The target is a response regulatory domain-containing protein from Nitrospirota.

Target sequence: MERYNILMVDDEPNVISSLKRIFMDEPYDIYEANSASEGLEMFKNHPIHVVISDERMPEVSGSEFLAMVRDKYPRTIRILLTGYASIEAAMKAINKGEIFRFFTKPWDETEIREAVRAAIVRYNIDSN

Starting minibinder sequence: MSVEEKIEIKKKKMEEVLKKVEEVVKSNLSNDEKLEKLKNLLYELNAIIMEVMLEIPKEEGKKLKQELYKAYMEVYEIYKKIKNQ

Co-folded model of the target and the binder:
Amino acid sequence: MERYNILMVDDEPNVISSLKRIFMDEPYDIYEANSASEGLEMFKNHPIHVVISDERMPEVSGSEFLAMVRDKYPRTIRILLTGYASIEAAMKAINKGEIFRFFTKPWDETEIREAVRAAIVRYNIDSN
Amino acid sequence: MSVEEKIEIKKKKMEEVLKKVEEVVKSNLSNDEKLEKLKNLLYELNAIIMEVMLEIPKEEGKKLKQELYKAYMEVYEIYKKIKNQ
Repeated sequence: MERYNILMVDDEPNVISSLKRIFMDEPYDIYEANSASEGLEMFKNHPIHVVISDERMPEVSGSEFLAMVRDKYPRTIRILLTGYASIEAAMKAINKGEIFRFFTKPWDETEIREAVRAAIVRYNIDSN
Repeated sequence: MSVEEKIEIKKKKMEEVLKKVEEVVKSNLSNDEKLEKLKNLLYELNAIIMEVMLEIPKEEGKKLKQELYKAYMEVYEIYKKIKNQ
């Protein structure tokens, strides 16, 4: 069956570990990055279908990182994880068509799983 | 507007999308036209999911979001069947 490449970008390893457990039984290859710059390097070496980025990261925020992804890798489906203080930025990104889905911490594991499945659907229907 | 009224509005929007899916499937449109219309209906379902997340408190919206994700995946199964014909 088809496997999909998911990139997770967060500077907190415990968040990445929690997300990986959610996807354990899904047909996904999981790539990890701890910063926006490391995340952009992953795109150079791997065909990323879905990226999940935390909003709060040093130097380059998740929303800034996802805007860079939109510009360079427009087919990649973008998901933002955000705290309540950043909801306004997520709403602006949603309204401009910059992100597919956002979540506030703490997230519901079932909803994250379903959202990534929906992101894969979106990637596929946009391809053909 | 009450939370219950917001939920009812979003349920009606979902039901309208699903009625359009049935109309597309039963239509005499070409497969390519059916796929294009189903793609746009999947976009509409995603937009409704986002509206629920923005407008309805997390716990009160949980059941409706589950229904919307189920509908989304069911419409995609229809899309795949037509694409593979």

All structures and binding outcomes described here are computed predictions, not measurements.

If L54I were made, binding to the target would probably be improved. In the binder's second helix, Leu54 rests against target Met91 and Phe102, whereas isoleucine keeps only Met91 in this model. Binder Tyr69 also stops packing against target Arg101, so the contacts do not explain the gain. This variant becomes the baseline, the design on which further replacements are made.

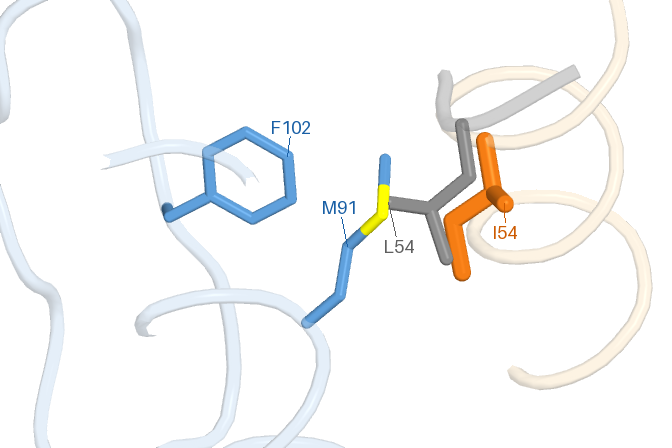
L54I is shown with target Met91 and Phe102, with the old side chain in gray, the new one in orange and target residues in blue. These views use one predicted model apiece and draw its polar contacts as dashes; the discussion ignores those that don't recur across predictions.

If M53H is applied, binding is predicted to go up. Met53, also in helix 2, lies against target Arg101. Histidine instead contacts target Phe102 and Phe103 and hydrogen bonds to both the Phe102 backbone and Glu111. A ring with two polar nitrogens plausibly suits this mixture of aromatic and polar partners. The replacement joins L54I in the baseline.

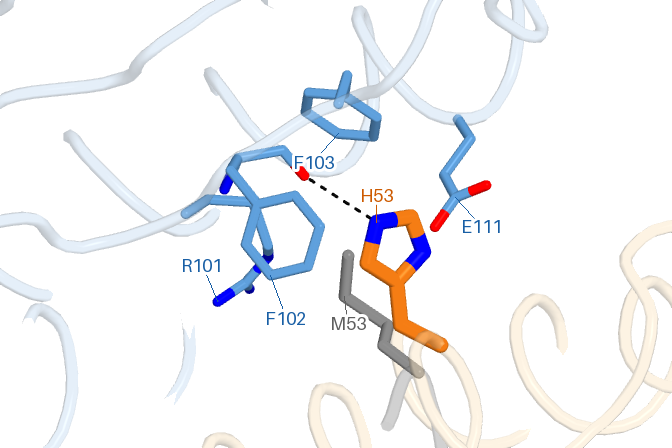
M53H is shown with target Arg101, Phe102, Phe103 and Glu111.

Under the H53R + Y76M variant, the modelled interaction is strongly disfavoured. The pair removes the histidine and, in helix 3, a tyrosine that covers target Val121 and Ile125 and hydrogen bonds to Asn124. No reliable bound structure emerges, so the new contacts are unknown, and the loss cannot be assigned to either replacement. Neither is kept.

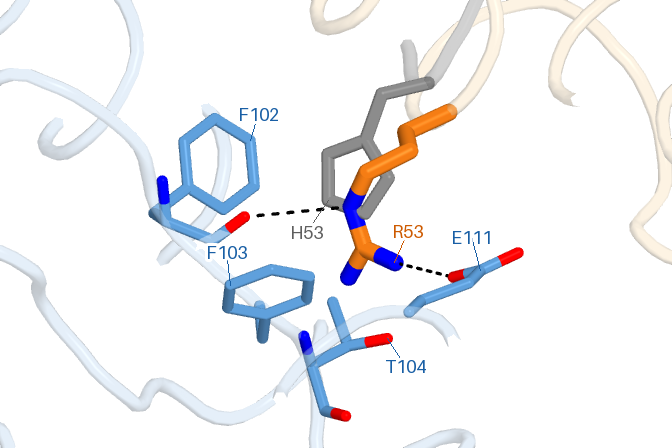
H53R is shown with target Phe102, Phe103, Thr104 and Glu111.

For predicted binding, Y43E + I54V is highly detrimental. In helix 2, Tyr43 leans on target Arg122 and Ile125 and hydrogen bonds to Asp126; glutamate makes no lasting contact and may be repelled by that aspartate. Val54 retains target Met91 and Phe102 but misses Ile87, all of which Ile54 reaches in the current baseline. Either loss could contribute, and the pair is dropped.

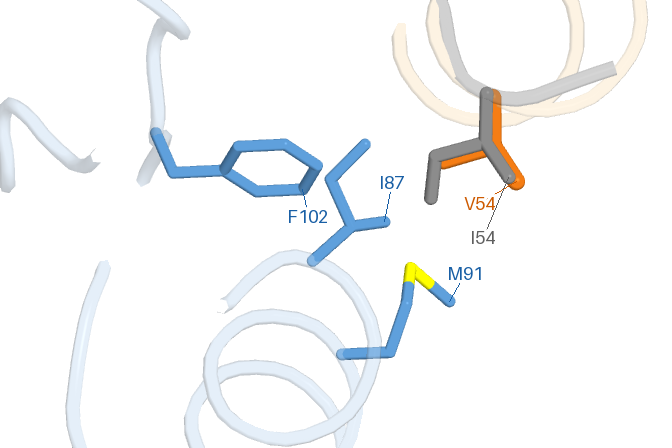
I54V is shown with target Ile87, Met91 and Phe102.

Y72H + K83A is expected to leave the binder holding the target less tightly. In helix 3, His72 preserves the packing against target Ala118 and Val121 but lacks the tyrosine's hydrogen bond to the Ala118 backbone. Ala83 gives up the lysine's hydrogen bond to target Asn128. A more polar ring may suit the two aliphatic residues poorly, although the effects of the replacements are not separated.

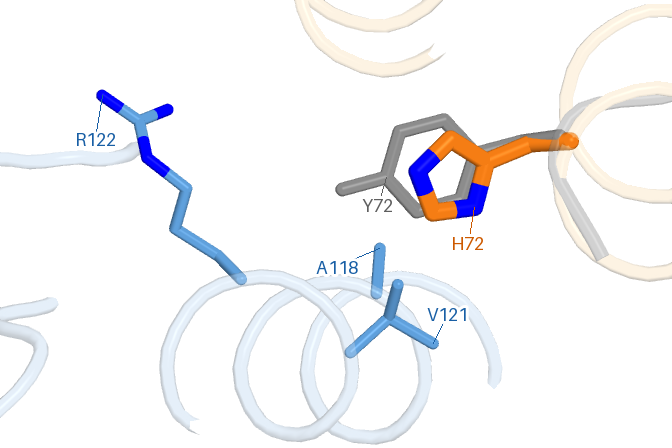
Y72H is shown with target Ala118, Val121 and Arg122.

Computed affinity after H53L stands far below that of the baseline. Leucine touches only target Arg101, as methionine did, and forfeits the histidine's hydrogen bonds and its contacts with target Phe102 and Phe103. Hydrophobic bulk alone appears insufficient at this position, and His53 stays.

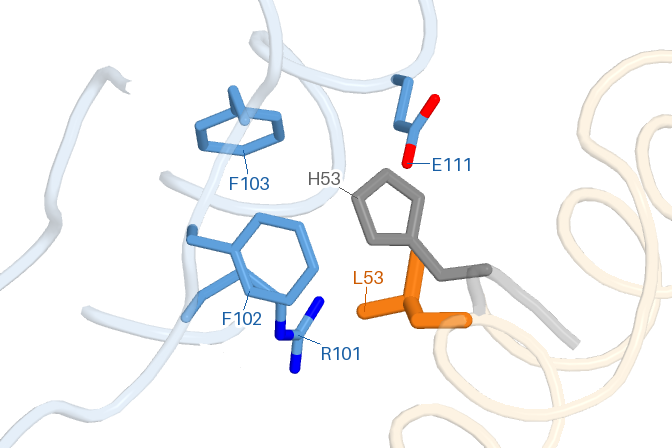
H53L is shown with target Arg101, Phe102, Phe103 and Glu111.

With K58T + Y79F, predicted binding is essentially untouched. Both positions lie in helix 3. Thr58 loses the lysine's hydrogen bond to the backbone of target Pro106, while Phe79 stays against target Ile125 without the tyrosine's bond to Asn128. Both bonds seem dispensable, as does the packing of binder Tyr69 against target Glu111, which also lapses. The baseline is unchanged.

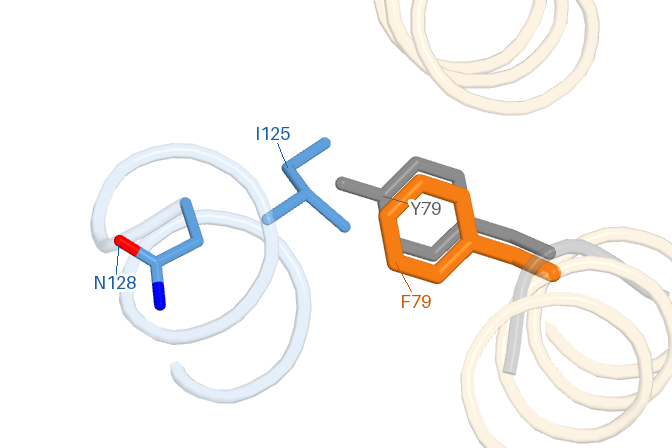
Y79F is shown with target Ile125 and Asn128.

If N46Q is applied, modelled binding goes down sharply. Asn46, in helix 2, sits against target Phe100 and hydrogen bonds to Arg101. Glutamine keeps the Phe100 contact but turns its hydrogen bond to target Arg122. Because the amide is the same and only one methylene is added, the result suggests that reach and bonding partner matter here.

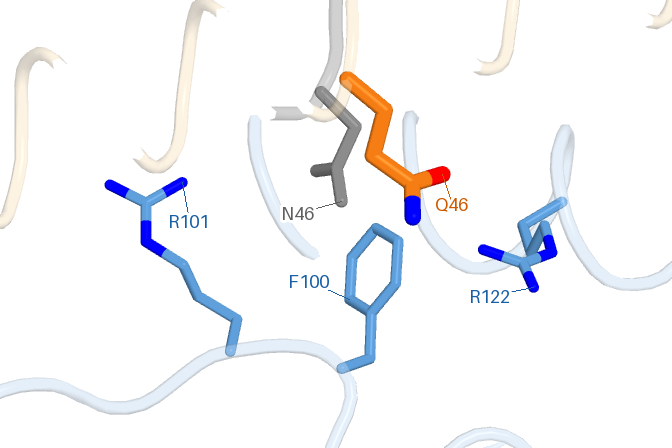
N46Q is shown with target Phe100, Arg101 and Arg122.

Under Y69F + K83L, interaction with the target is predicted to be disfavoured. Tyr69, in helix 3, hydrogen bonds to target Arg101 and lies across Glu111, Glu114, Ala115 and Ala118. Phenylalanine, lacking the hydroxyl, contacts only target Glu114 and Arg117, and binder His53 loses its bond to target Glu111. Leu83 touches target Asn128 without hydrogen bonding. The hydroxyl may hold the ring in place, but K83L could share responsibility.

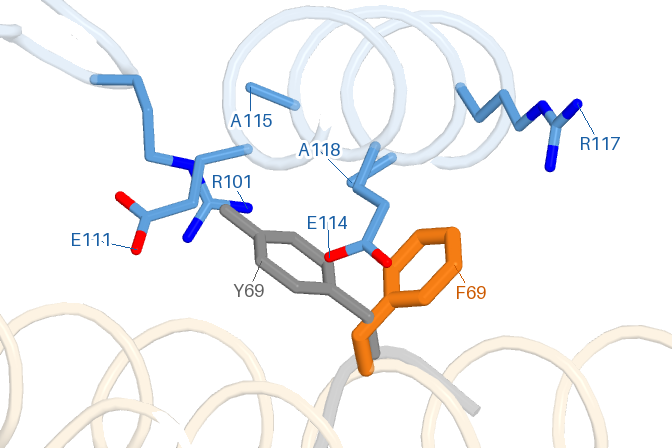
Y69F is shown with target Arg101, Glu111, Glu114, Ala115, Arg117 and Ala118.

For computed binding, Y69V is severely detrimental. Of the tyrosine's target partners, the short valine reaches only Glu114. Elsewhere, binder His53 loses its hydrogen bond to target Glu111, binder Lys65 its packing on that glutamate, and binder Lys62 its salt bridge to target Asp108. Tyr69 therefore seems to support the surrounding polar network as well as its own contacts.

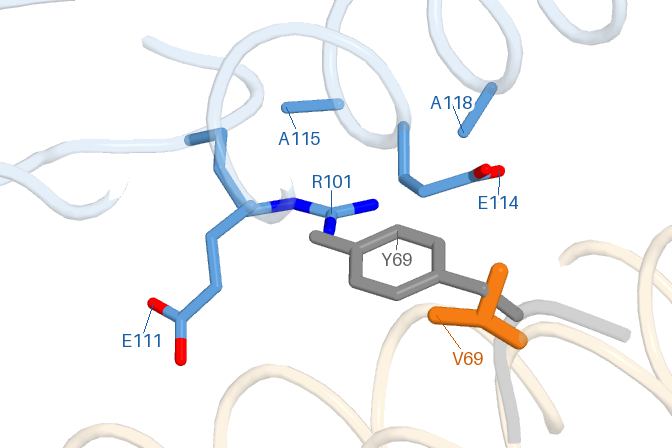
Y69V is shown with target Arg101, Glu111, Glu114, Ala115 and Ala118.

Y43F is expected to leave the binder less tightly bound. The ring still lies against target Arg122 and Ile125, and only the hydrogen bond to Asp126 disappears. This single replacement isolates the hydroxyl and suggests that a donor facing the target's carboxylate is worth keeping.

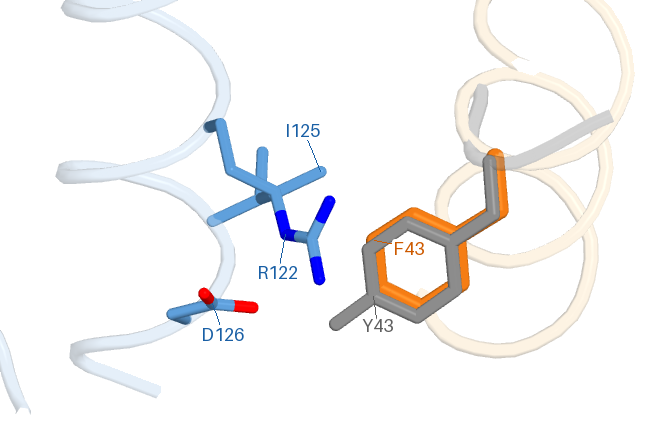
Y43F is shown with target Arg122, Ile125 and Asp126.

Predicted affinity after K65L stands below that of the baseline. Lys65, in helix 3, runs alongside target Glu111 and forms a salt bridge with it, whereas the uncharged leucine only grazes it. Binder His53 also loses its contacts with target Phe102 and Phe103, including the backbone hydrogen bond. The charge pair may help seat this whole part of the interface.

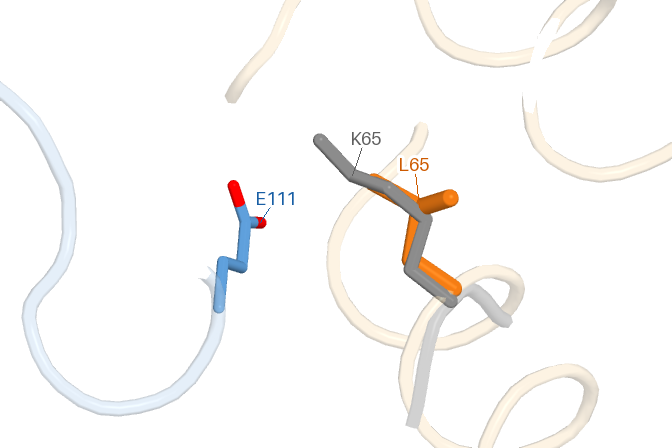
K65L is shown with target Glu111.

If Y72F were made, modelled binding would be about the same. Phenylalanine covers target Ala118 and Val121 as tyrosine does, without the hydrogen bond to the Ala118 backbone. In contrast to binder position 43, the useful contribution here appears to be nonpolar packing. The baseline keeps its tyrosine.

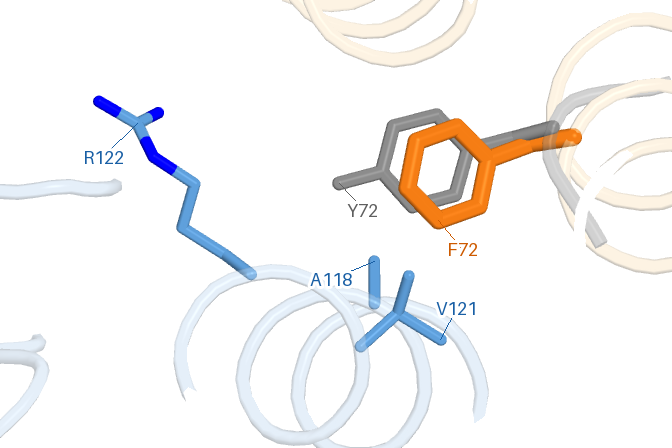
Y72F is shown with target Ala118, Val121 and Arg122.

If Y79Q is applied, predicted binding falls steeply. Tyr79 contacts target Ile125 and hydrogen bonds to Asn128, but the glutamine variant cannot be placed on the target with confidence. Since phenylalanine is tolerated here alongside K58T, loss of the ring against Ile125 is a likelier cause than loss of the hydroxyl.

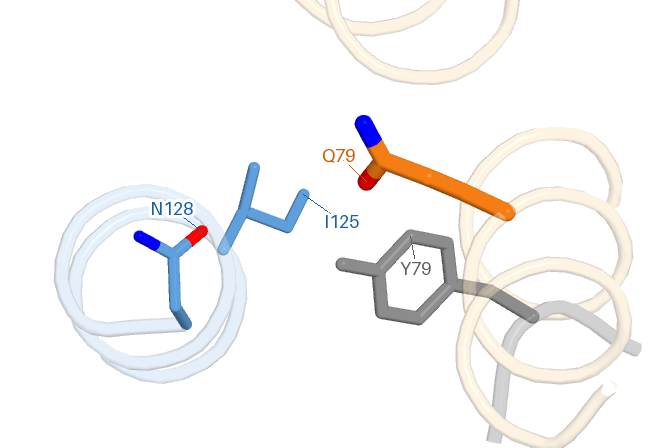
Y79Q is shown with target Ile125 and Asn128.

Under the I49K variant, the computed interaction is disfavoured. Ile49, in helix 2, only brushes target Arg101, and lysine puts a positive charge next to that arginine. The bonds from binder His53 to target Glu111 and from binder Lys62 to target Asp108 are lost, as is the packing of binder Lys65. Charge repulsion probably unsettles these neighbours, even from a position that makes little contact itself.

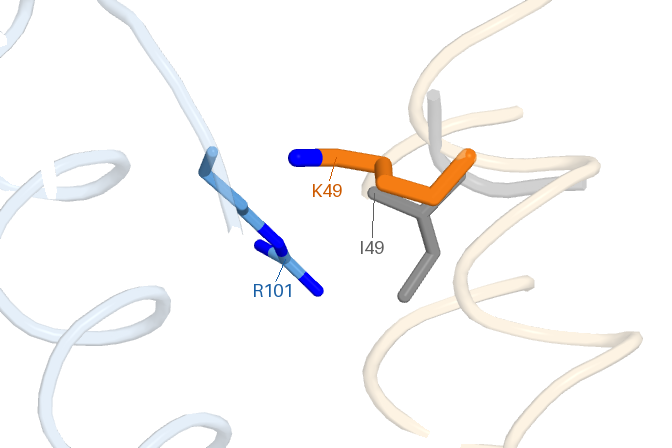
I49K is shown with target Arg101.

For predicted binding, K65N + Y79R is very detrimental. Asn65 offers target Glu111 a neutral hydrogen bond in place of a salt bridge and packing. Arg79 still meets target Ile125 and bonds to the Asn128 backbone, while binder Lys58 releases target Pro106. The new hydrogen bonds apparently cannot make up for the lost charge pair, the lost aromatic ring, or both.

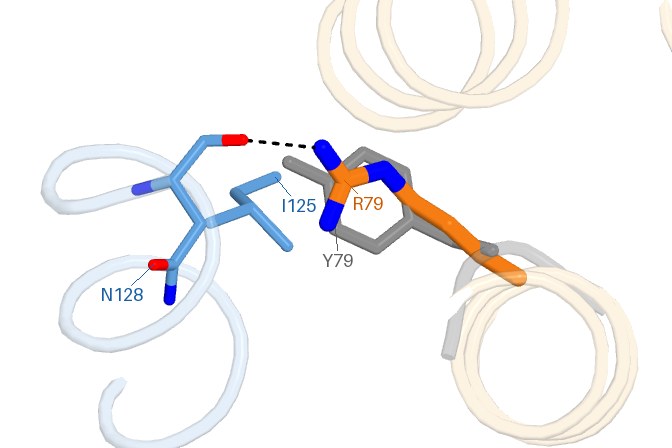
Y79R is shown with target Ile125 and Asn128.

Y69D is expected to loosen the binder's hold on the target. Aspartate forms a salt bridge with target Arg101 and touches Glu114, but leaves Ala115 and Ala118 uncovered. Binder Asn46 gains a bond to the target's Phe100 backbone and binder Ile49 settles against Arg101, while binder His53 and Lys65 each lose a contact with target Glu111. These gains may explain why the penalty is milder than with valine. The baseline still carries only M53H + L54I.

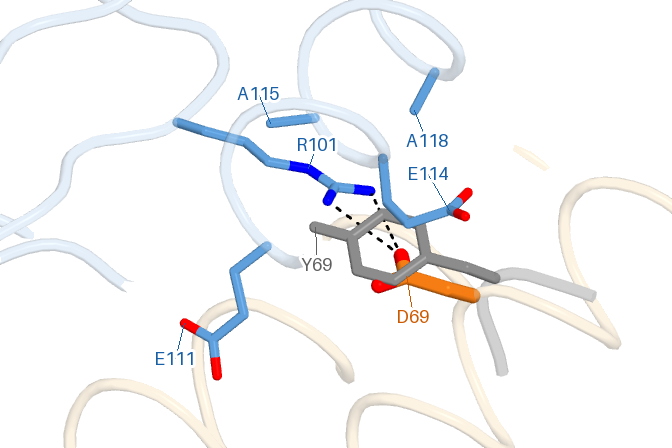
Y69D is shown with target Arg101, Glu111, Glu114, Ala115 and Ala118.

Computed affinity after N40E + Y72L stands above that of the baseline. Position 40, in helix 2, has no persistent target contact with either side chain. Leu72 keeps the packing against target Ala118 and Val121 without the backbone hydrogen bond, and new packing appears between binder Leu42 and target Val121 and between binder Tyr76 and target Asn124. The smaller leucine may let the helices settle closer, though an effect of Glu40 cannot be excluded. Both replacements enter the baseline.

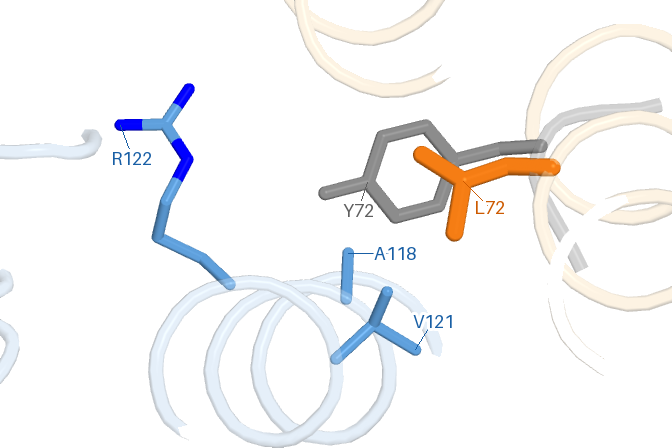
Y72L is shown with target Ala118, Val121 and Arg122.

If H53M + L72R were made, binding is predicted to be badly compromised. No dependable complex is obtained, so contacts cannot explain the result. Reverting position 53 undoes an earlier gain, and arginine brings a charge to where leucine meets the target's nonpolar Ala118 and Val121. Either could be harmful, and neither is kept.

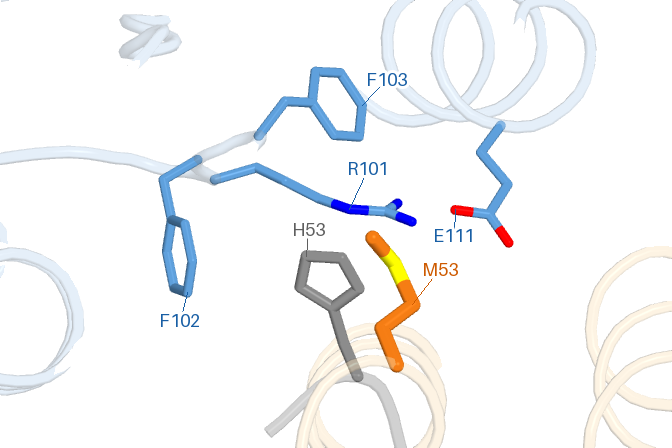
H53M is shown with target Arg101, Phe102, Phe103 and Glu111.

The best design overall carries N40E + M53H + L54I + Y72L. Its predicted binding is far better than that of the starting design, and its interface is modelled with confidence.

Final sequence: MSVEEKIEIKKKKMEEVLKKVEEVVKSNLSNDEKLEKLKELLYELNAIIMEVHIEIPKEEGKKLKQELYKALMEVYEIYKKIKNQ

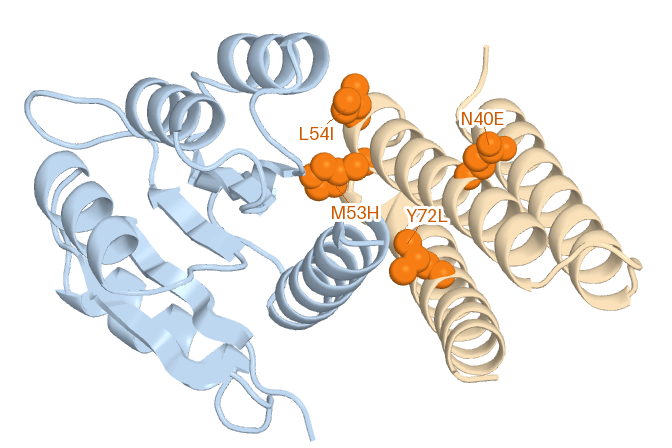
The final complex is shown with the target in pale blue, the binder in pale orange and the side chains that differ from the start as orange spheres.

The predictions favour a binder whose second and third helices place precisely fitting polar groups around target Arg101 and Glu111. On the binder, this means histidine at 53 to link the target's Phe102 backbone with Glu111, the short amide of Asn46 and the full tyrosine at 69 to engage Arg101, and a positive charge at 65 to pair with Glu111. Binder Tyr43 does better with its hydroxyl available to target Asp126.

Nonpolar packing is favoured on either side of this network. Isoleucine is preferred to leucine at binder position 54, beside target Met91. Along target Ala118, Val121 and Ile125, the predictions favour a hydrophobic side chain at binder position 72 and an aromatic ring at 79, neither of which seems to need a hydroxyl. Binder Leu42, Met50, Met73 and Tyr76 also pack against the target, but none is tested alone.

The predictions argue against aliphatic residues at 53, a longer amide at 46, small side chains at 69, glutamine at 79, loss of the charge at 65, and a positive charge at 49 beside target Arg101.